Designing a minibinder for CutA

The target is the divalent-cation tolerance protein CutA from unclassified Candidatus Omnitrophota.

Target sequence: MPEFGLCVTTTNRKSIADKLARILVHSKLSACVNIVENIKSVYSWREKVVRDREYLVIIKTRKNRIRKVQGVILENHNYRLPEFIWFKIGGASTEFLKWLGENTR

Starting binder sequence: SDEDGVAVIKNPKLGVAMLVLVNDDDEPTEEDLRLFREARRLARELLDKAKTVEEAKAVLRKLRRKFRKTKIRIFLFDEDGFPLEQ

Folding the sequences together gives this model.
């Protein structure tokens, strides 16, 4: 069974979150993208504490697609330095993992 | 990036072409990478000349035909990420 990963990025624009999701799913670089609206982000930037409302984009895919997913995000994101982090999916139901594999090319 | 097997070619008036080198479990061969670089170069050249969405779609069809027996998949999206051709 292939290994799977969960990737996350954030954006302050719904249109970018929607665009990323459409591109990733249509190209089958990801089987499923979730968009969580109205997250509150608090972080340091250039020695200031910054607070933003953002969209959290959660991307489920095969582990060996993650670099390609990162490339899509970097090229289509509205931030110059978007966050991109990923986690190995340690487990999920067999049927769900099978579905992820069938819908990730 | 090109090294990662994804190339995004932007045209501000027409949208975005995206090329993906599909390599499931194996690293790409040198031939895979050579073909990918050639496809990217050709896509950029032809899409820079396209003046309309219909011309961009024709470029996409030409590229898909030329690279159809390869591991390269080619997509065309508008600026909002909607596919312009299957």
């Amino acid at each position: 069974m292939p290994e799977f990963g969960l990737c996350v990025t954030t954006t302050n624009r719904k249109s970018i979150a929607d665009k990323l999701a459409r591109i990733l799913v249509h190209s089958k670089l990801s089987a499923c993208v979730n968009i969580v609206e109205n997250i509150k982000s608090v972080y340091s930037w250039r020695e200031k504490v910054v607070r933003d409302r953002e969209y959290l984009v959660i991307i489920k895919t095969r582990k060996n697609r993650i670099r390609k997913v990162q490339g899509v995000i970097l090229e289509n994101h509205n931030y110059r330095l978007p966050e991109f982090i990923w986690f190995k999916i340690g487990g999920a139901s067999t049927e769900f993992l099978k579905w992820l594999g069938e819908n990730t090319r | 990036s090109d090294e990662d097997g994804v190339a995004v070619i932007k045209n501000p008036k027409l949208g975005v072409a995206m090329l993906v080198l599909v390599n499931d479990d194996d690293e790409p061969t040198e031939e895979d990478l050579r073909l990918f670089r050639e496809a990217r170069r050709l896509a950029r050249e032809l899409l820079d000349k396209a003046k309309t969405v219909e011309e961009a779609k024709a470029v996409l069809r030409k590229l898909r035909r030329k690279f159809r027996k390869t591991k390269i998949r080619i997509f065309l999206f508008d600026e909002d990420g909607f596919p312009l051709e299957q």

Every structure and outcome here is a computer prediction, and none is measured at the bench.

Problem: Binder loop residue N23 grazes target N64 and R65. Would an N23D mutant beat the starting design in predicted binding?

Solution: Most likely, yes, so N23D is carried forward. D23 keeps those light contacts and also reaches target K68. Its negative charge probably suits this basic patch.

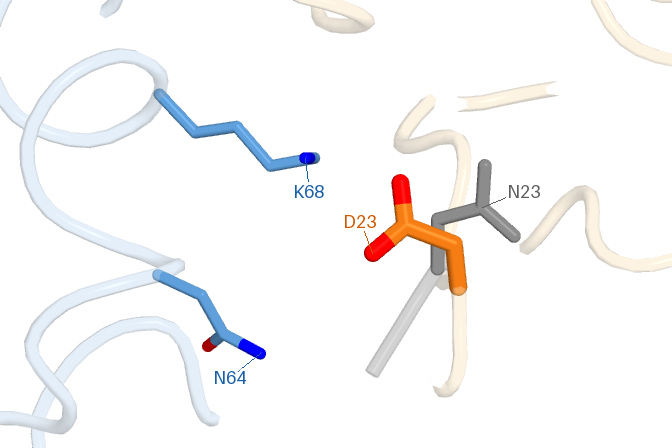
N23D near target N64 and K68, with the old side chain gray, the new one orange and target residues blue. These views use one predicted model apiece and draw its polar contacts as dashes; a bond that most other predictions lack is treated as absent in the text.

Problem: Binder R73, on strand 3, hydrogen-bonds to the backbone of target R105, and loop residue P83 rests on target H26. In what direction, if any, would R73K+P83V move binding?

Solution: Sharply downward, by prediction. V83 still meets H26, but K73 loses the hydrogen bond and leaves its positive charge near R105, which may repel it. The binder shifts, pulling its M18 off target V72 and its V20 off target L29. Neither substitution can be singled out.

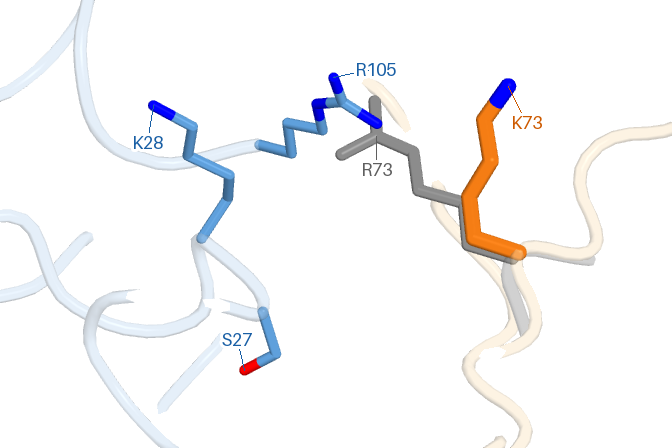
R73K near target S27, K28 and R105.

Problem: Binder A58, in helix 2, has no lasting target contact. If we make A58K, do we lose affinity?

Solution: No, predicted affinity holds. The lysine also stays clear of the target, and A58 is retained.

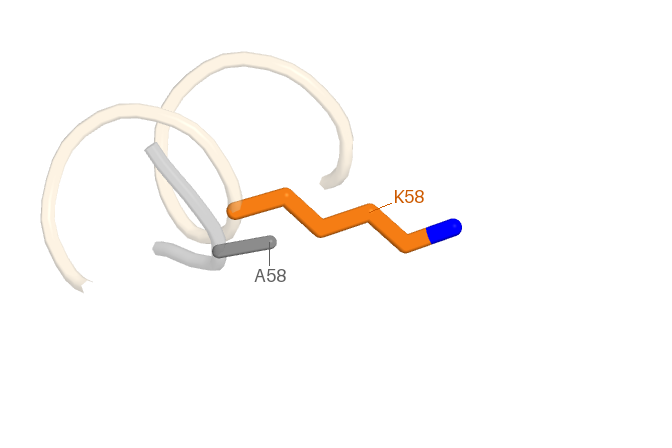
A58K, with no target residue close enough to draw.

Problem: Binder loop residue E85 brushes target H26. Would E85D outdo the best design so far?

Solution: Probably not; they would be even, so E85 stays. The shorter acid brushes H26 too, and so faint a contact likely matters little.

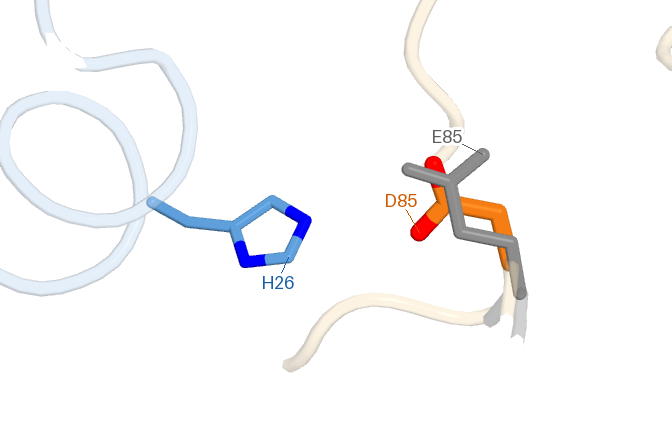
E85D near target H26.

Problem: Binder F75, on strand 3, lies against target H26 and S27, while loop residue D80 forms a backbone hydrogen bond with target R22. Which way, if any, would F75L+D80P move binding?

Solution: Far downward, in the prediction. The mutant cannot be placed reliably on the target, so its contacts are unknown. Leucine removes an aromatic ring and proline restricts the backbone; either or both could be responsible.

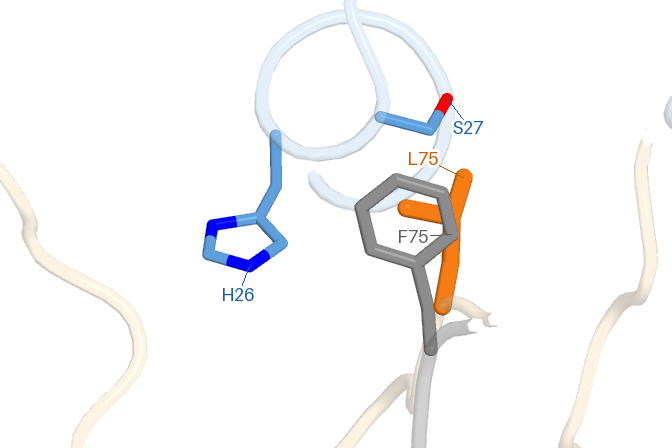
F75L near target H26 and S27, with the mutant laid onto the earlier design's pose.

Problem: Binder L21, on strand 2, only skims target K68, and loop residue F82 leans on target R22. Does L21K+F82N cost affinity?

Solution: No, a gain is predicted, and both substitutions join the best design so far. K21 hydrogen-bonds to the backbones of target S27 and R105 and lies against L29, while N82 hydrogen-bonds to R22.

The binder also repositions. Its D23 meets target R105, and its D24 and D25 form backbone hydrogen bonds with R65 and N64, respectively. Binder M18 leaves target I23 and V72, and binder K10 stops packing against E75. The new polar contacts seem to outweigh the lost packing, though the credit cannot be divided between the substitutions.

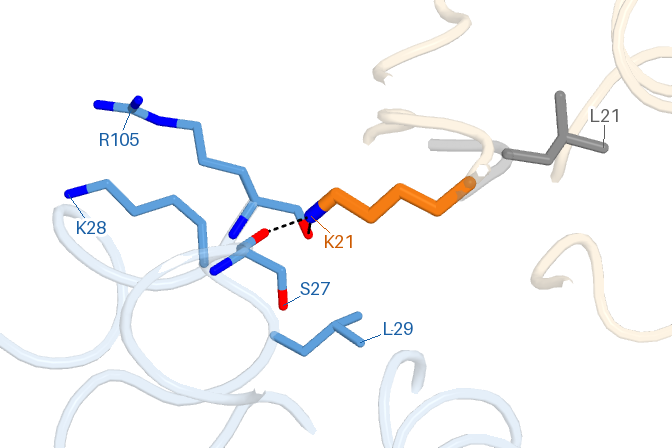
L21K near target S27, K28, L29 and R105.

Problem: Binder V8, on strand 1, sits against target E75. Would V8K be predicted to bind more tightly than the best design so far?

Solution: Probably not; it would fall far short. K8 hydrogen-bonds to target N76 but brings its charge close to target K19. Binder F75 and N82 gain packing on H26 and R22, yet hydrogen bonds break from binder K10 to E75, K21 to S27 and D25 to N64. Repulsion and extra length plausibly unsettle the interface.

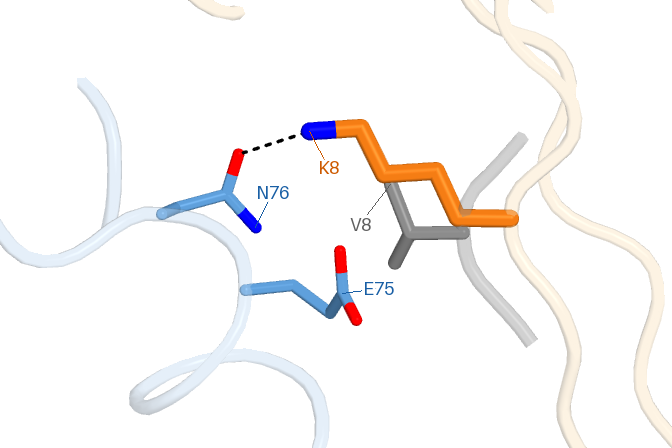
V8K near target E75 and N76.

Problem: Binder F75 now rests on target S27. How would F75W move binding, if at all?

Solution: Predicted binding stays put, and F75 is kept. W75 preserves the packing and adds a hydrogen bond to the backbone of target H26, without evident benefit. Another large, mostly nonpolar ring apparently serves equally well.

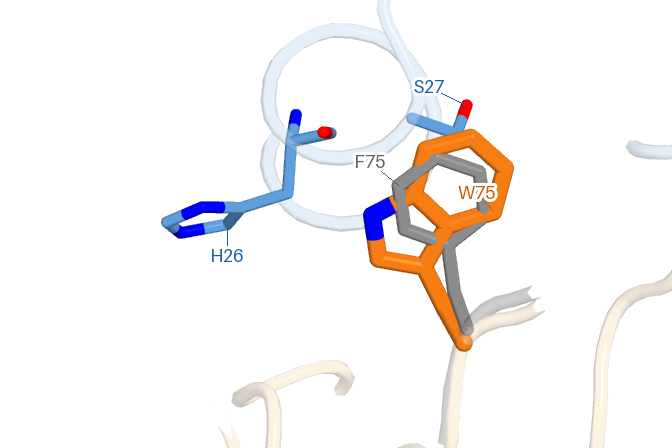
F75W near target H26 and S27.

Problem: Binder loop residue E79 makes a backbone hydrogen bond with target K19. Do we lose affinity with E79Y?

Solution: No, it is expected to hold, and E79 stays. Y79 keeps the bond, and binder F75 picks up contact with target H26. A bond through the backbone probably depends little on the side chain.

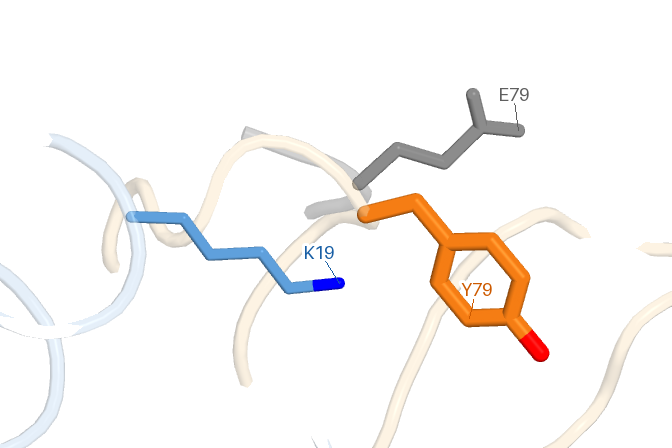
E79Y near target K19.

Problem: Binder loop residue D4 packs and forms a salt bridge with target R67, while F75 contacts target S27. Would D4M+F75H beat the best design so far?

Solution: Probably not; it would fall short. M4 still touches R67 and gains a backbone hydrogen bond with target K68, but the salt bridge is gone. H75 stays on S27, which binder K21 now packs against too. The lost charge or the more polar ring could explain the decline.

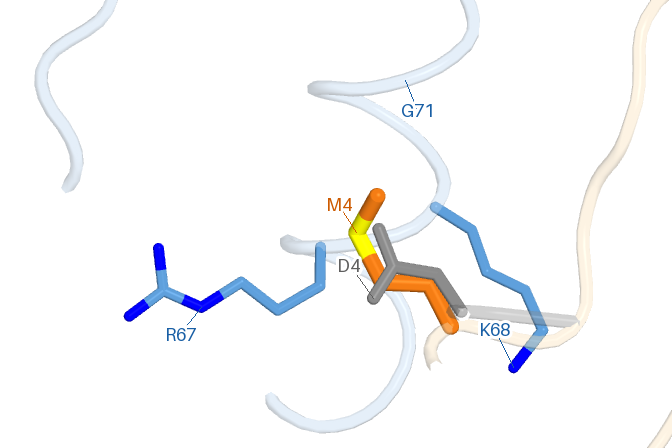
D4M near target R67, K68 and G71.

Problem: Binder A17, on strand 2, makes no consistent target contact. In what direction, if any, would A17Q move binding?

Solution: Upward, by prediction, so A17Q is carried forward. Q17 hydrogen-bonds to target N76. Its longer, amide-tipped side chain apparently spans a gap that alanine cannot.

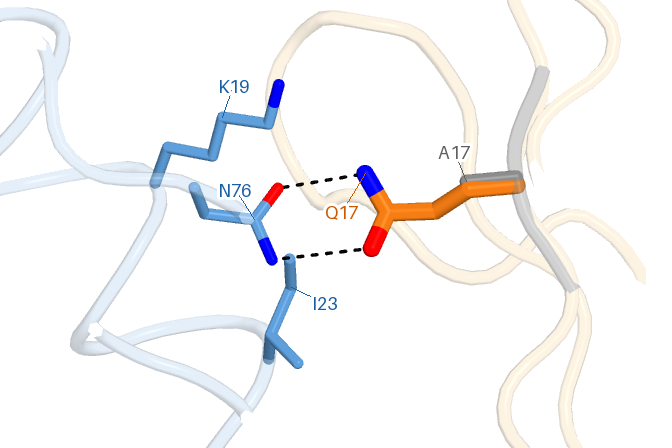
A17Q near target K19, I23 and N76.

Problem: Binder Q17 now bonds to target N76. If we make Q17H, do we lose affinity?

Solution: Yes, predicted affinity falls steeply. H17 settles against target I23 and gives up the N76 bond. The stiffer ring probably cannot place a polar atom where glutamine does.

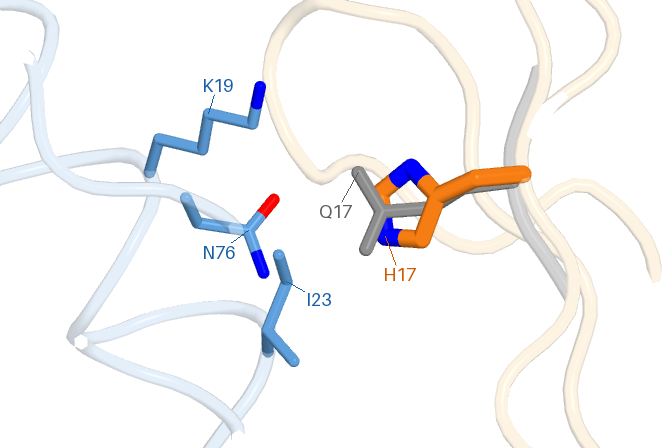
Q17H near target K19, I23 and N76.

Problem: Binder D48, in helix 1, does not regularly touch the target. Would D48E improve on the best design so far?

Solution: Probably not; the two would tie, so D48 remains. Glutamate keeps the charge and finds no partner on the target either.

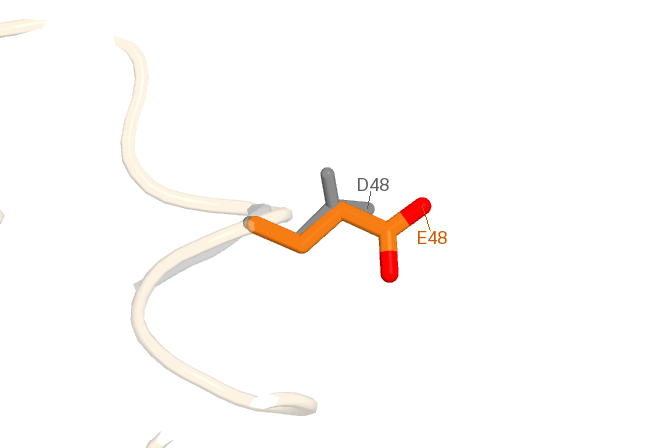
D48E, with no target residue within drawing range.

Problem: Binder loop residue T29 lacks a stable target contact. Where would T29S take binding?

Solution: Nowhere; the prediction is about level, and T29 stays. Serine drops a methyl group that the target does not appear to use.

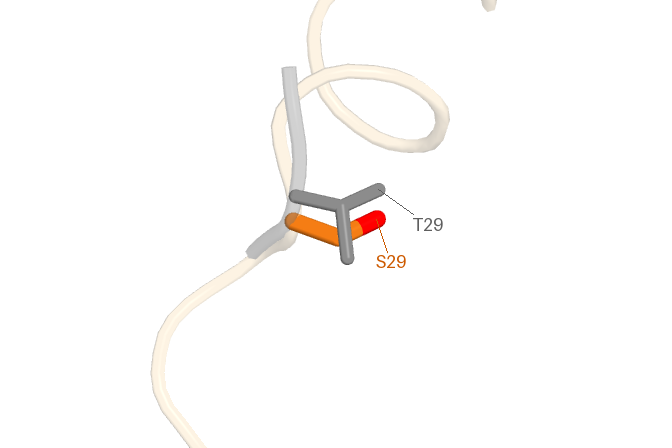
T29S, with no target residue near enough to show.

Problem: Binder N11, on strand 1, has no persistent partner on the target. Does N11S cost affinity?

Solution: No, computed affinity is kept, and N11 is retained. Serine likewise makes no lasting contact, which likely explains the tie.

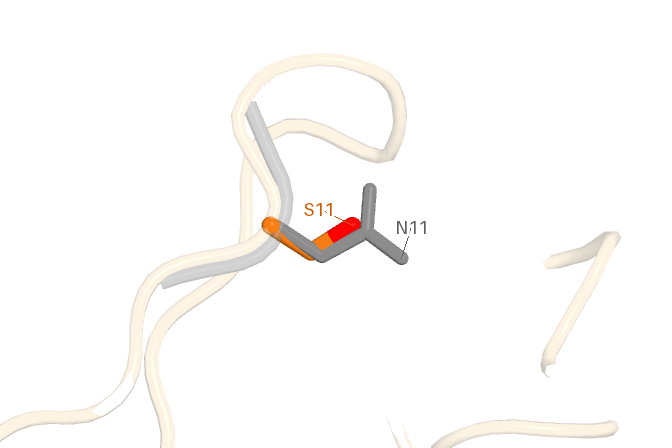
N11S, with no target residue close enough to appear.

Problem: Binder E79 still has its backbone hydrogen bond with target K19. Would E79D be expected to bind better than the best design so far?

Solution: Probably not; they would be even, so E79 stays. Aspartate preserves the bond just as tyrosine does, again suggesting that the side chain matters little.

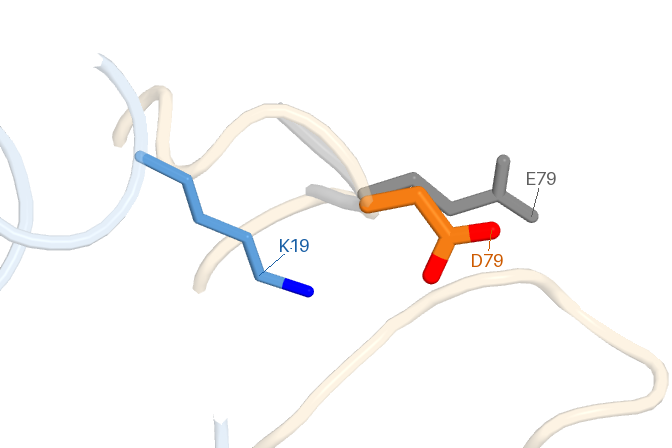
E79D near target K19.

Problem: Binder F75 lies on target S27. Which way, if any, would F75H alone move binding?

Solution: Downward, the prediction says. H75 still meets S27 and binder K21 gains packing there, so the contacts do not explain the loss. Since tryptophan is tolerated, histidine may be too small or too polar. F75H could therefore account for the decline with D4M+F75H, leaving the effect of D4M unresolved.

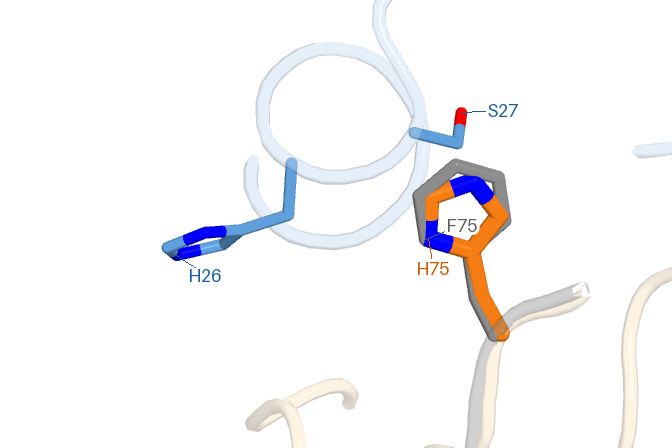
F75H near target H26 and S27.

The best design overall is A17Q+L21K+N23D+F82N. It is predicted to bind far better than the starting design, with a confidently modelled interface.

Final binder sequence: SDEDGVAVIKNPKLGVQMLVKVDDDDEPTEEDLRLFREARRLARELLDKAKTVEEAKAVLRKLRRKFRKTKIRIFLFDEDGNPLEQ

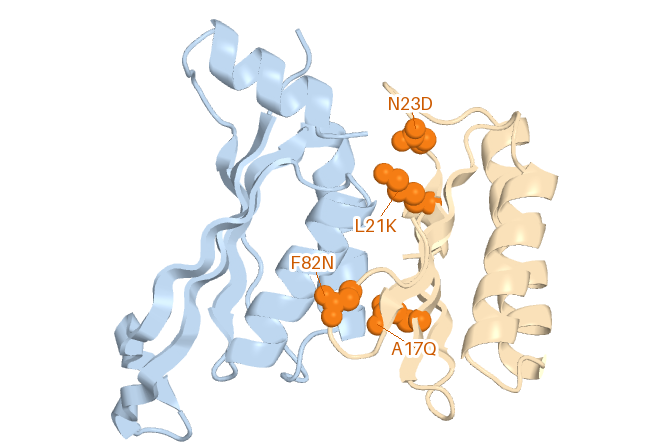
The final complex, with the target pale blue, the binder pale orange and side chains that differ from the start as orange spheres.

The predictions favor an acidic binder loop, D23 to D25, facing the target's basic residues: D23 meets R105, while D24 and D25 form salt bridges with K68 and R62. They favor glutamine at binder position 17 to reach target N76, and K21 together with N82 for hydrogen bonds to the S27 and R105 backbones and to R22.

Binder position 75 prefers a large hydrophobic ring against target S27, beside F77 on target I23 and H26 and P83 on H26. Binder D4, V6, V8 and K10 line target R67, K68 and E75, with compact valine preferred to lysine at position 8. Binder positions 79 and 80 make backbone hydrogen bonds with target K19 and R22, and 79 accepts varied side chains.

The predictions disfavor lysine at binder position 8, histidine at 17 or 75, and the pairs R73K+P83V and F75L+D80P. The substitutions tried at positions that stay off the target make no appreciable difference.